The starting design was a 63-residue, three-helix minibinder against peptide-methionine (S)-S-oxide reductase from Christiangramia, an enzyme that repairs oxidized methionine.

Target sequence: MKIGLGGGCHWCTEAVFKAVKGVHDVRQGYISAKDSPDKFYEGIVFNYDPELVKLEDLILIHLSTHQSMKDHSMRHKYRSALYVYDQLELEKTWETLKTVENSAGSKFITSVYELSSFKESRAEIRNYYQTDPQRPFCTRYIKPKLDLLFEEFKGLLKEQC

Starting binder: QELSEEEIALAKEFRKLMSIQLKDMEEAEEEGSGSGYVSVESAEMIEAAQSDNVLEFIDMVAQ

Predicted structure:
Amino acid sequence: MKIGLGGGCHWCTEAVFKAVKGVHDVRQGYISAKDSPDKFYEGIVFNYDPELVKLEDLILIHLSTHQSMKDHSMRHKYRSALYVYDQLELEKTWETLKTVENSAGSKFITSVYELSSFKESRAEIRNYYQTDPQRPFCTRYIKPKLDLLFEEFKGLLKEQC
Amino acid sequence: QELSEEEIALAKEFRKLMSIQLKDMEEAEEEGSGSGYVSVESAEMIEAAQSDNVLEFIDMVAQ
């Protein structure tokens, strides 16, 4: 299964989802949607094994690791979004997001889009956490999100987080 | 209004990486539109990243 995610800085999103069991081929970059194919937003894309991790869990992790209830001034480049590769997945993904909203008792600003294009970021900014996790950005912003995964999503982590 | 050495290093590295990200996004949008102009939105991001409030900006997009 393939999906794209946007919402916060893609350095943070990349690090979070590289730690999730059943997630592989995480690529950092910029995503456009079919309803506005010329406009690009920060995000990641990846593959996942639905036998190891479910869409509901991926959505919940994403909503828990970015400001998914805040419409801040930078949303024009950091859109809170789920991107599906197939139009047939739009309805299922919206229904899953609604289920998570109902369970949390919260309203999220996150929307579901059909992916139009993905442009991978340059190599020098990819794998930001893995390259040197001691950098100030990593310790200040990424490590707390990985700690949240360890505390709240322990059964969904790869062994080495 | 004193920044620690760690906060100064954070801001410097973020400004460099933001410049790369904005260029990549503009190139992707230019491929679709054929325009070489910096968008109003990209100019706003450049200004925020270069301002005295850069740590507030980083907090906004990284949290």

Helix 1 ran from the target's P136, F137 and W11 past Y30 and R122 to F40, mixing hydrophobic packing with salt bridges. Helix 2 made lighter contact near the target's K39 and K77. Helix 3 lay against the target's M74, F137 and Y141 and hydrogen-bonded to the backbone of C9.

All structures here were computed, so every effect on binding is a prediction rather than a measurement. Each round applied substitutions to the best binder so far, called the template.

## Round 1: positions 14 and 55

F14->K and L55->F together greatly reduced predicted binding. In the template, F14 packed against the target's W11 and F137, while L55 only grazed Y141. The variant could not be placed reliably, so its contacts are unknown. Putting a charge against two aromatic rings is a plausible cause, although the larger side chain at 55 may have contributed. The starting design remained the template.

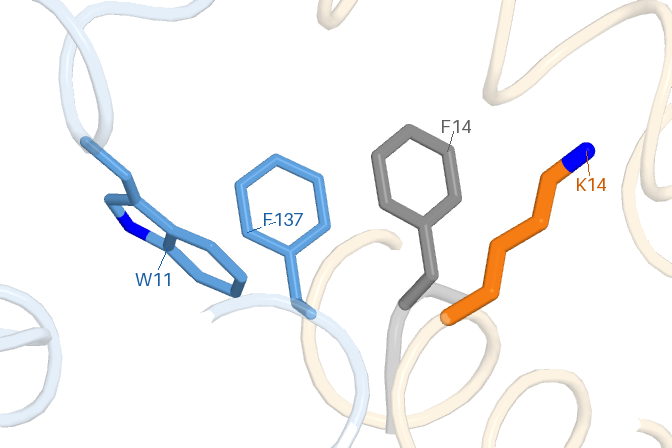
F14->K beside target W11 and F137, with the old side chain in gray, the new one in orange and target residues in blue. These views use one predicted model apiece and draw its polar contacts as dashes; the description keeps to bonds found in a majority of the models.

## Round 2: positions 17 and 63

With L17->D and Q63->N, predicted binding was essentially unchanged. L17 had rested on the target's W11, I125 and Y128. Aspartate lost I125 but added a hydrogen bond to Y128 and a salt bridge to the target's R135. N63 still touched the target's Q67, but lost the backbone hydrogen bond to it and the contact with Y141. Gains and losses may have cancelled, and neither substitution was kept.

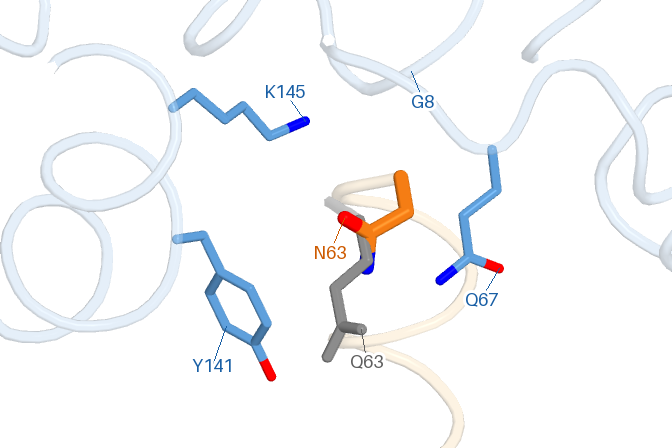
Q63->N with target G8, Q67, Y141 and K145.

## Round 3: positions 23 and 59

The pair K23->E and D59->S left predicted binding about the same. E23 turned a like-charge pairing with the target's R122 into a salt bridge. S59 gave up aspartate's salt bridge to the target's R140 and hydrogen bond to Y141, while its backbone bonded to Q67. Either these effects offset each other or neither mattered much. The template stayed as it was.

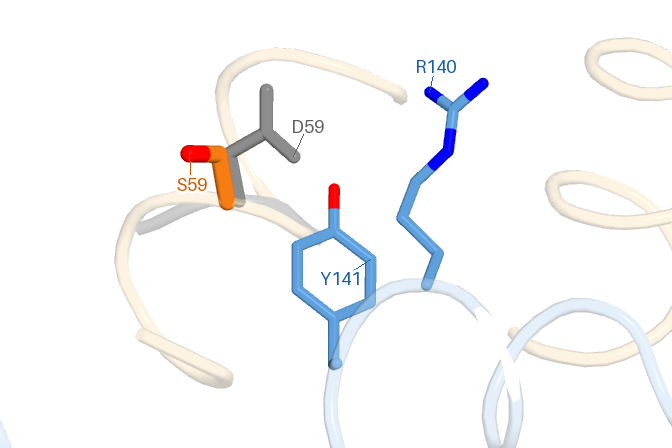
D59->S near target R140 and Y141.

## Round 4: position 24

D24->I reduced predicted binding. The aspartate had hydrogen-bonded to the target's Y30 and formed a salt bridge with R122, neither of which an isoleucine side chain can do. Losing those interactions is the likely cause, but the variant's position on the target was too uncertain to confirm it. D24 was retained.

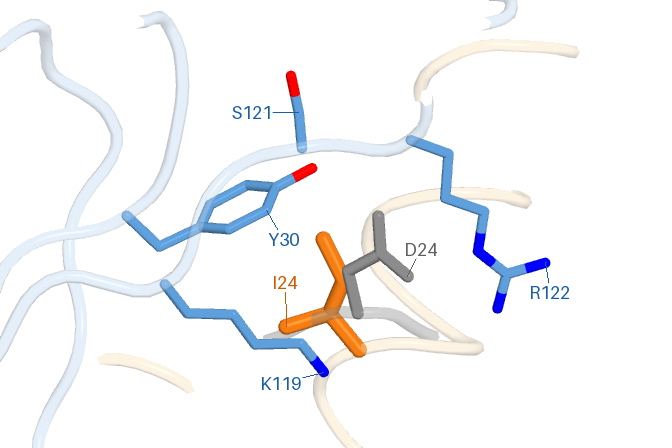
D24->I laid onto the earlier design's pose, with target Y30, K119, S121 and R122.

## Round 5: positions 59 and 62

Combining D59->Y with A62->M reduced predicted binding, and both were dropped. D59 had made polar contacts with the target's R140 and Y141, while A62 sat against the rings of F137 and Y141. No dependable model of the new complex emerged. Two larger side chains may have crowded the end of helix 3, but their effects cannot be separated.

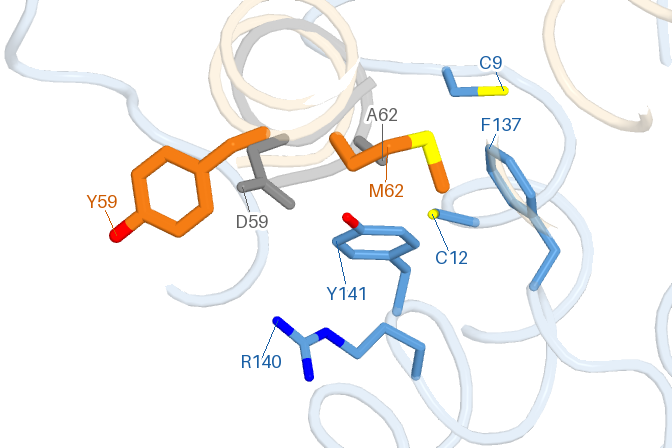
A62->M and D59->Y among target C9, C12, F137, R140 and Y141.

## Round 6: position 21

Q21->V improved predicted binding and gave a new template. Glutamine had hydrogen-bonded to the target's H10 and E42, whereas valine simply packed against E42. Elsewhere, binder E13 gained contacts with the target's Y128 and F137, while binder E7 and E27 lost salt bridges. Burying a polar group costs it its bonds to water, so a compact nonpolar side chain may have suited this spot better, perhaps also letting helix 1 settle differently.

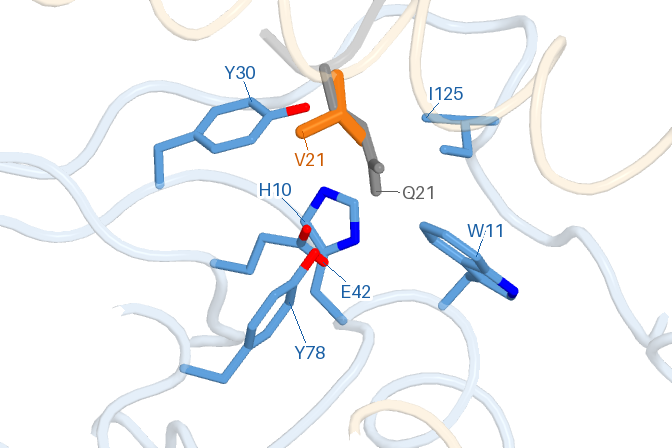
Q21->V surrounded by target H10, W11, Y30, E42, Y78 and I125.

## Round 7: positions 7 and 62

After E7->T and A62->I, predicted binding was sharply reduced. E7 had only brushed the target's R140, and threonine made no lasting contact. I62 kept alanine's packing partners and reached the target's C9, but lost the backbone hydrogen bond to K145. Binder F14 also came away from the target's W11. Bulk at 62 seemed the likelier cause, though this pair did not isolate it. Neither substitution was kept.

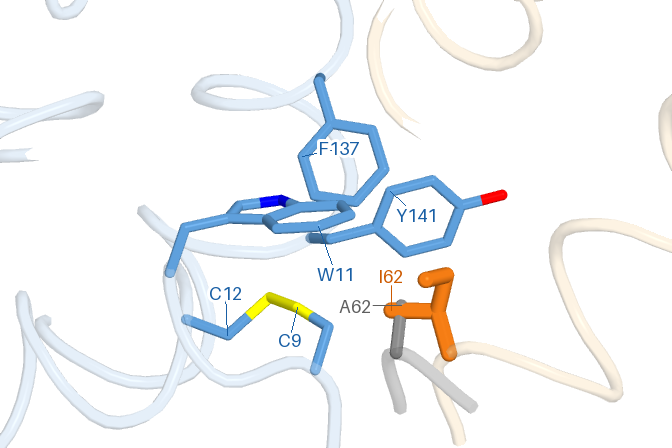
A62->I with target C9, W11, C12, F137 and Y141.

## Round 8: position 18

M18->K reduced predicted binding and was discarded. Methionine had scarcely reached the target's Y78, while lysine hydrogen-bonded to it and formed a salt bridge with E42. However, binder E13 lost its hold on the target's F137. The new polar contacts may not have repaid that loss and the cost of partly burying a charge.

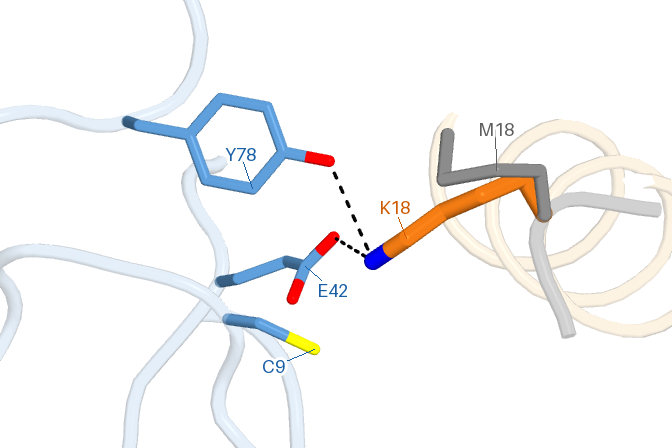
M18->K beside target C9, E42 and Y78.

## Round 9: position 41

E41->D made no appreciable difference to predicted binding. Both acids formed a salt bridge with the target's K39 and lay against K77, which suggests that this helix 2 position tolerates either length. The template kept its glutamate.

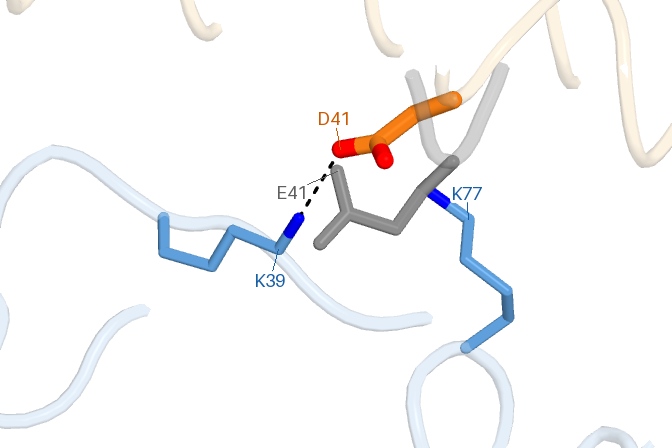
E41->D with target K39 and K77.

## Round 10: positions 28 and 49

A28->I and A49->L together improved predicted binding, and both were carried forward. I28 preserved alanine's contacts with the target's F40 and K119 and extended to Y30, while binder M18 now met the target's W11. Position 49 had no consistent target contact before or after. Fuller packing against the aromatic rings at 28 is the more visible explanation, but L49 may have helped through the binder's own fold.

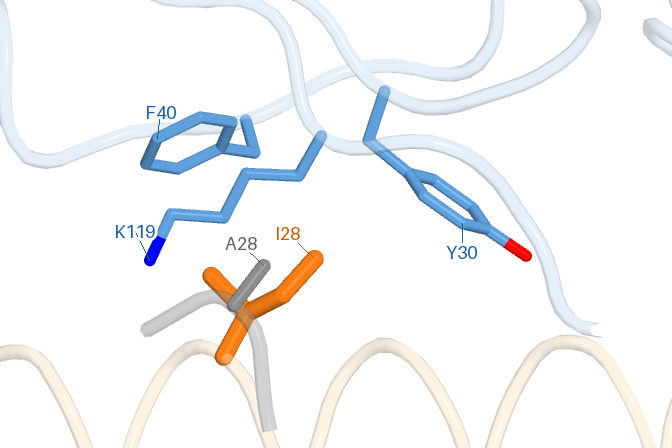
A28->I next to target Y30, F40 and K119.

## Round 11: positions 23 and 27

With K23->L and E27->D, predicted binding stayed roughly level. Leucine removed a positive charge beside the target's R122 while still leaning on it, and D27 maintained the salt bridge to that arginine. Relieving the apparent repulsion seemed to be worth little, and the pair was not adopted.

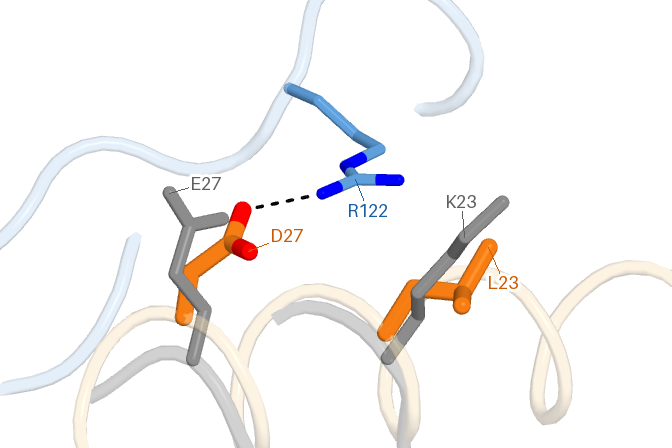
K23->L and E27->D beside target R122.

## Round 12: position 62

On its own, A62->I greatly reduced predicted binding. Isoleucine added contacts with the target's C9 and C12, but the backbone hydrogen bond to K145 disappeared. Binder D59 also lost its hydrogen bond to the target's Y141, and binder L10 left the target's F137. The space appears too tight for isoleucine, which gained neighbors while disturbing the surrounding interface. This substitution could by itself account for round 7. Alanine stayed.

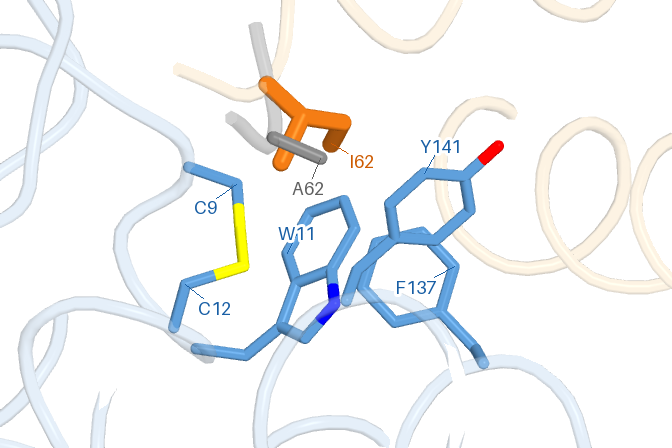
A62->I among target C9, W11, C12, F137 and Y141.

## Round 13: positions 13 and 61

E13->H with V61->W brought a large reduction in predicted binding. Histidine kept the hydrogen bond to the target's Y128 but lost glutamate's contacts with F137. Where valine had packed against the target's Y78, tryptophan also spread across C9, W11, E42 and F137. Meanwhile binder L17, V21 and M25 each lost packing, suggesting that the large ring displaced helix 1. H13 may share the responsibility, and both were rejected.

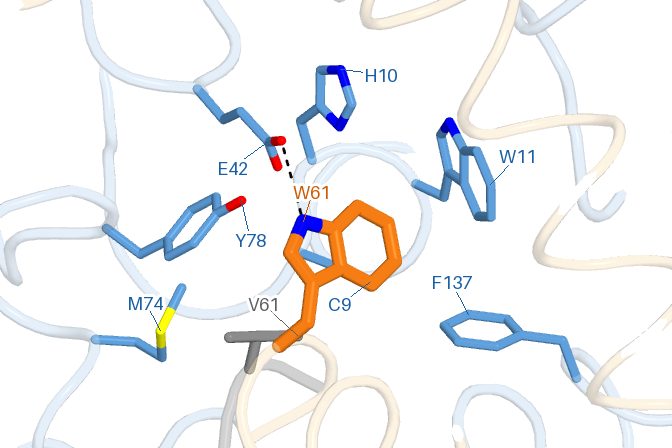
V61->W with target C9, H10, W11, E42, M74, Y78 and F137.

## Round 14: positions 25 and 62

Following M25->G and A62->F, predicted binding was strongly reduced. Glycine gave up methionine's contact with the target's Y30, and it generally destabilizes helices. F62 reached the target's C9 and Y78 and kept the backbone bond to K145, yet binder F14 and V21 lost packing. Crowding at 62, a weaker helix 1, or both could explain the result. The template was retained.

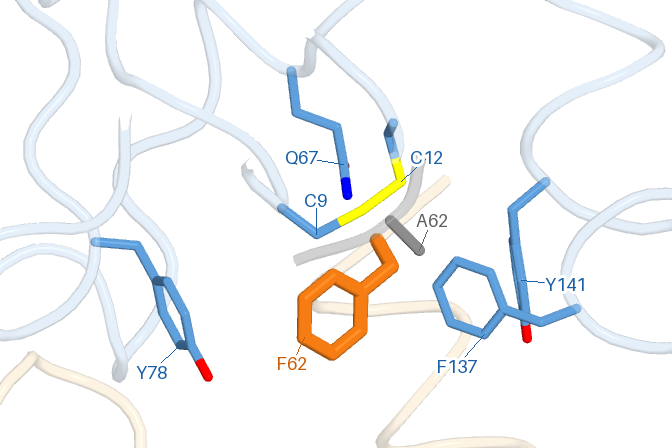
A62->F near target C9, C12, Q67, Y78, F137 and Y141.

## Round 15: positions 20 and 62

I20->N and A62->L reduced predicted binding by a wide margin and were set aside. Asparagine touched the target's R122 and I125 as isoleucine had, though with a polar group. L62 gained the target's C9 but lost Y141 and K145, and binder M60 and V61 each lost a backbone hydrogen bond. This again pointed to crowding at the end of helix 3, without excluding a cost from N20.

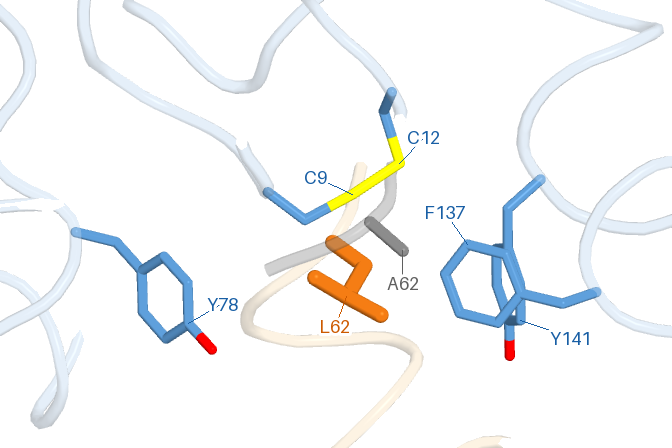
A62->L with target C9, C12, Y78, F137 and Y141.

## Round 16: positions 21 and 24

When V21->F was paired with D24->Q, predicted binding was much reduced. Phenylalanine added contacts with the target's H10 and I125, but binder E13 and M18 parted from the target's F137 and W11, respectively. Q24 still hydrogen-bonded to the target's Y30 but could not form the salt bridge with R122. Excess bulk at 21 and the missing charge at 24 are both plausible causes. Neither substitution was kept.

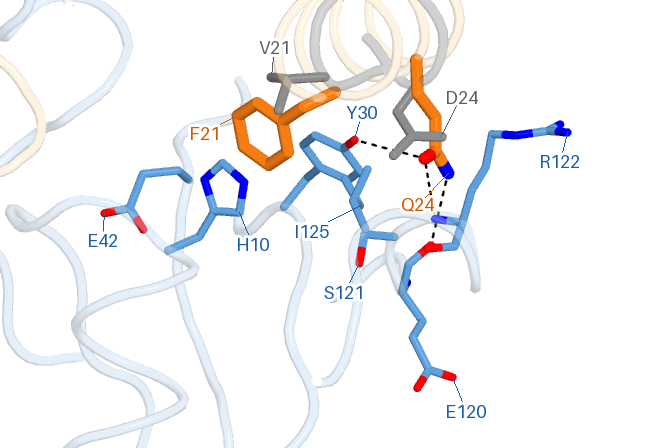
V21->F and D24->Q among target H10, Y30, E42, R122 and I125.

## Round 17: positions 23 and 27

K23->Q with E27->D left predicted binding effectively unchanged. Glutamine replaced the like-charge pairing with a hydrogen bond to the target's R122, and the shorter acid at 27 preserved its salt bridge. Alongside rounds 3 and 11, this suggested that position 23 is permissive. The template did not change.

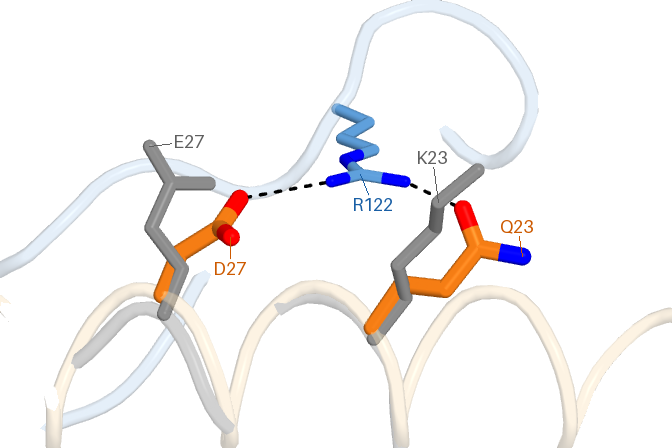
K23->Q and E27->D next to target R122.

## Round 18: positions 48 and 61

A48->L and V61->I improved predicted binding, and both entered the template. A48 had made no stable target contact, whereas leucine reached the target's M74. I61 also met M74, while keeping valine's packing against the target's Y78 and its backbone hydrogen bond with C9. Covering the methionine from helices 2 and 3 probably helped, although neither substitution was tested alone.

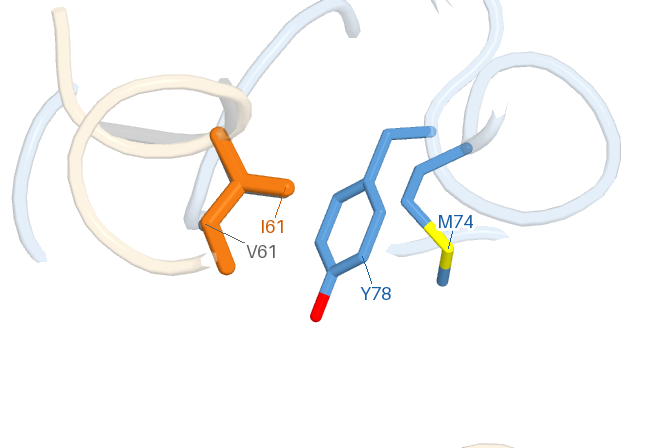
V61->I beside target M74 and Y78.

## What the predictions favor

The best design came from round 18 and carried Q21->V, A28->I, A48->L, A49->L and V61->I. Its interface was modeled with confidence, and its predicted binding was greatly improved over the start.

Final binder: QELSEEEIALAKEFRKLMSIVLKDMEEIEEEGSGSGYVSVESAEMIELLQSDNVLEFIDMIAQ

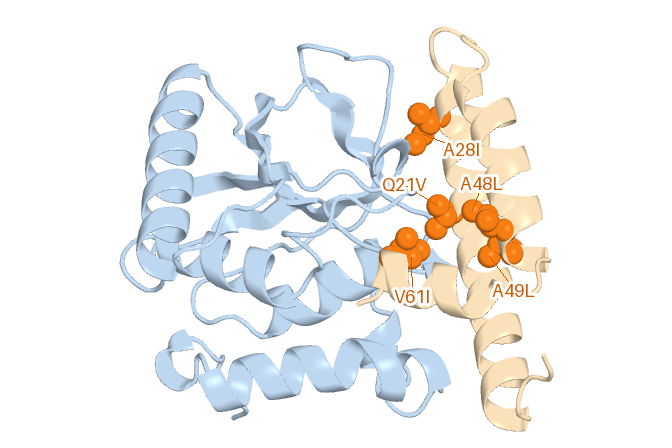
The whole final complex, with the target in pale blue, the binder in pale orange and side chains that differ from the start as orange spheres.

On helix 1, the predictions favor a hydrophobic face, with binder L10, F14 and L17 covering the target's aromatic patch of W11, F137 and Y141. Further along, they favor compact valine at 21 and, on the evidence of a paired substitution, isoleucine at 28 against the target's Y30 and F40. Binder D24 appears to be a polar anchor for the target's Y30 and R122, while binder E13 engages the target's Y128 and F137. Binder position 23 tolerated varied chemistry, and 27 and 41 accepted either acid.

On helices 2 and 3, the predictions favor medium-sized aliphatic side chains at 48 and 61 around the target's M74, and alanine at 62, with the nearby backbone hydrogen bonds intact. Every variant that enlarged 62 had reduced predicted binding. The predictions also argue against lysine at 18 and removing the acid at 24, and less directly against lysine at 14, glycine at 25 and large aromatics at 21 or 61. Added contacts were often a poor trade when a side chain gained them at the expense of its neighbors.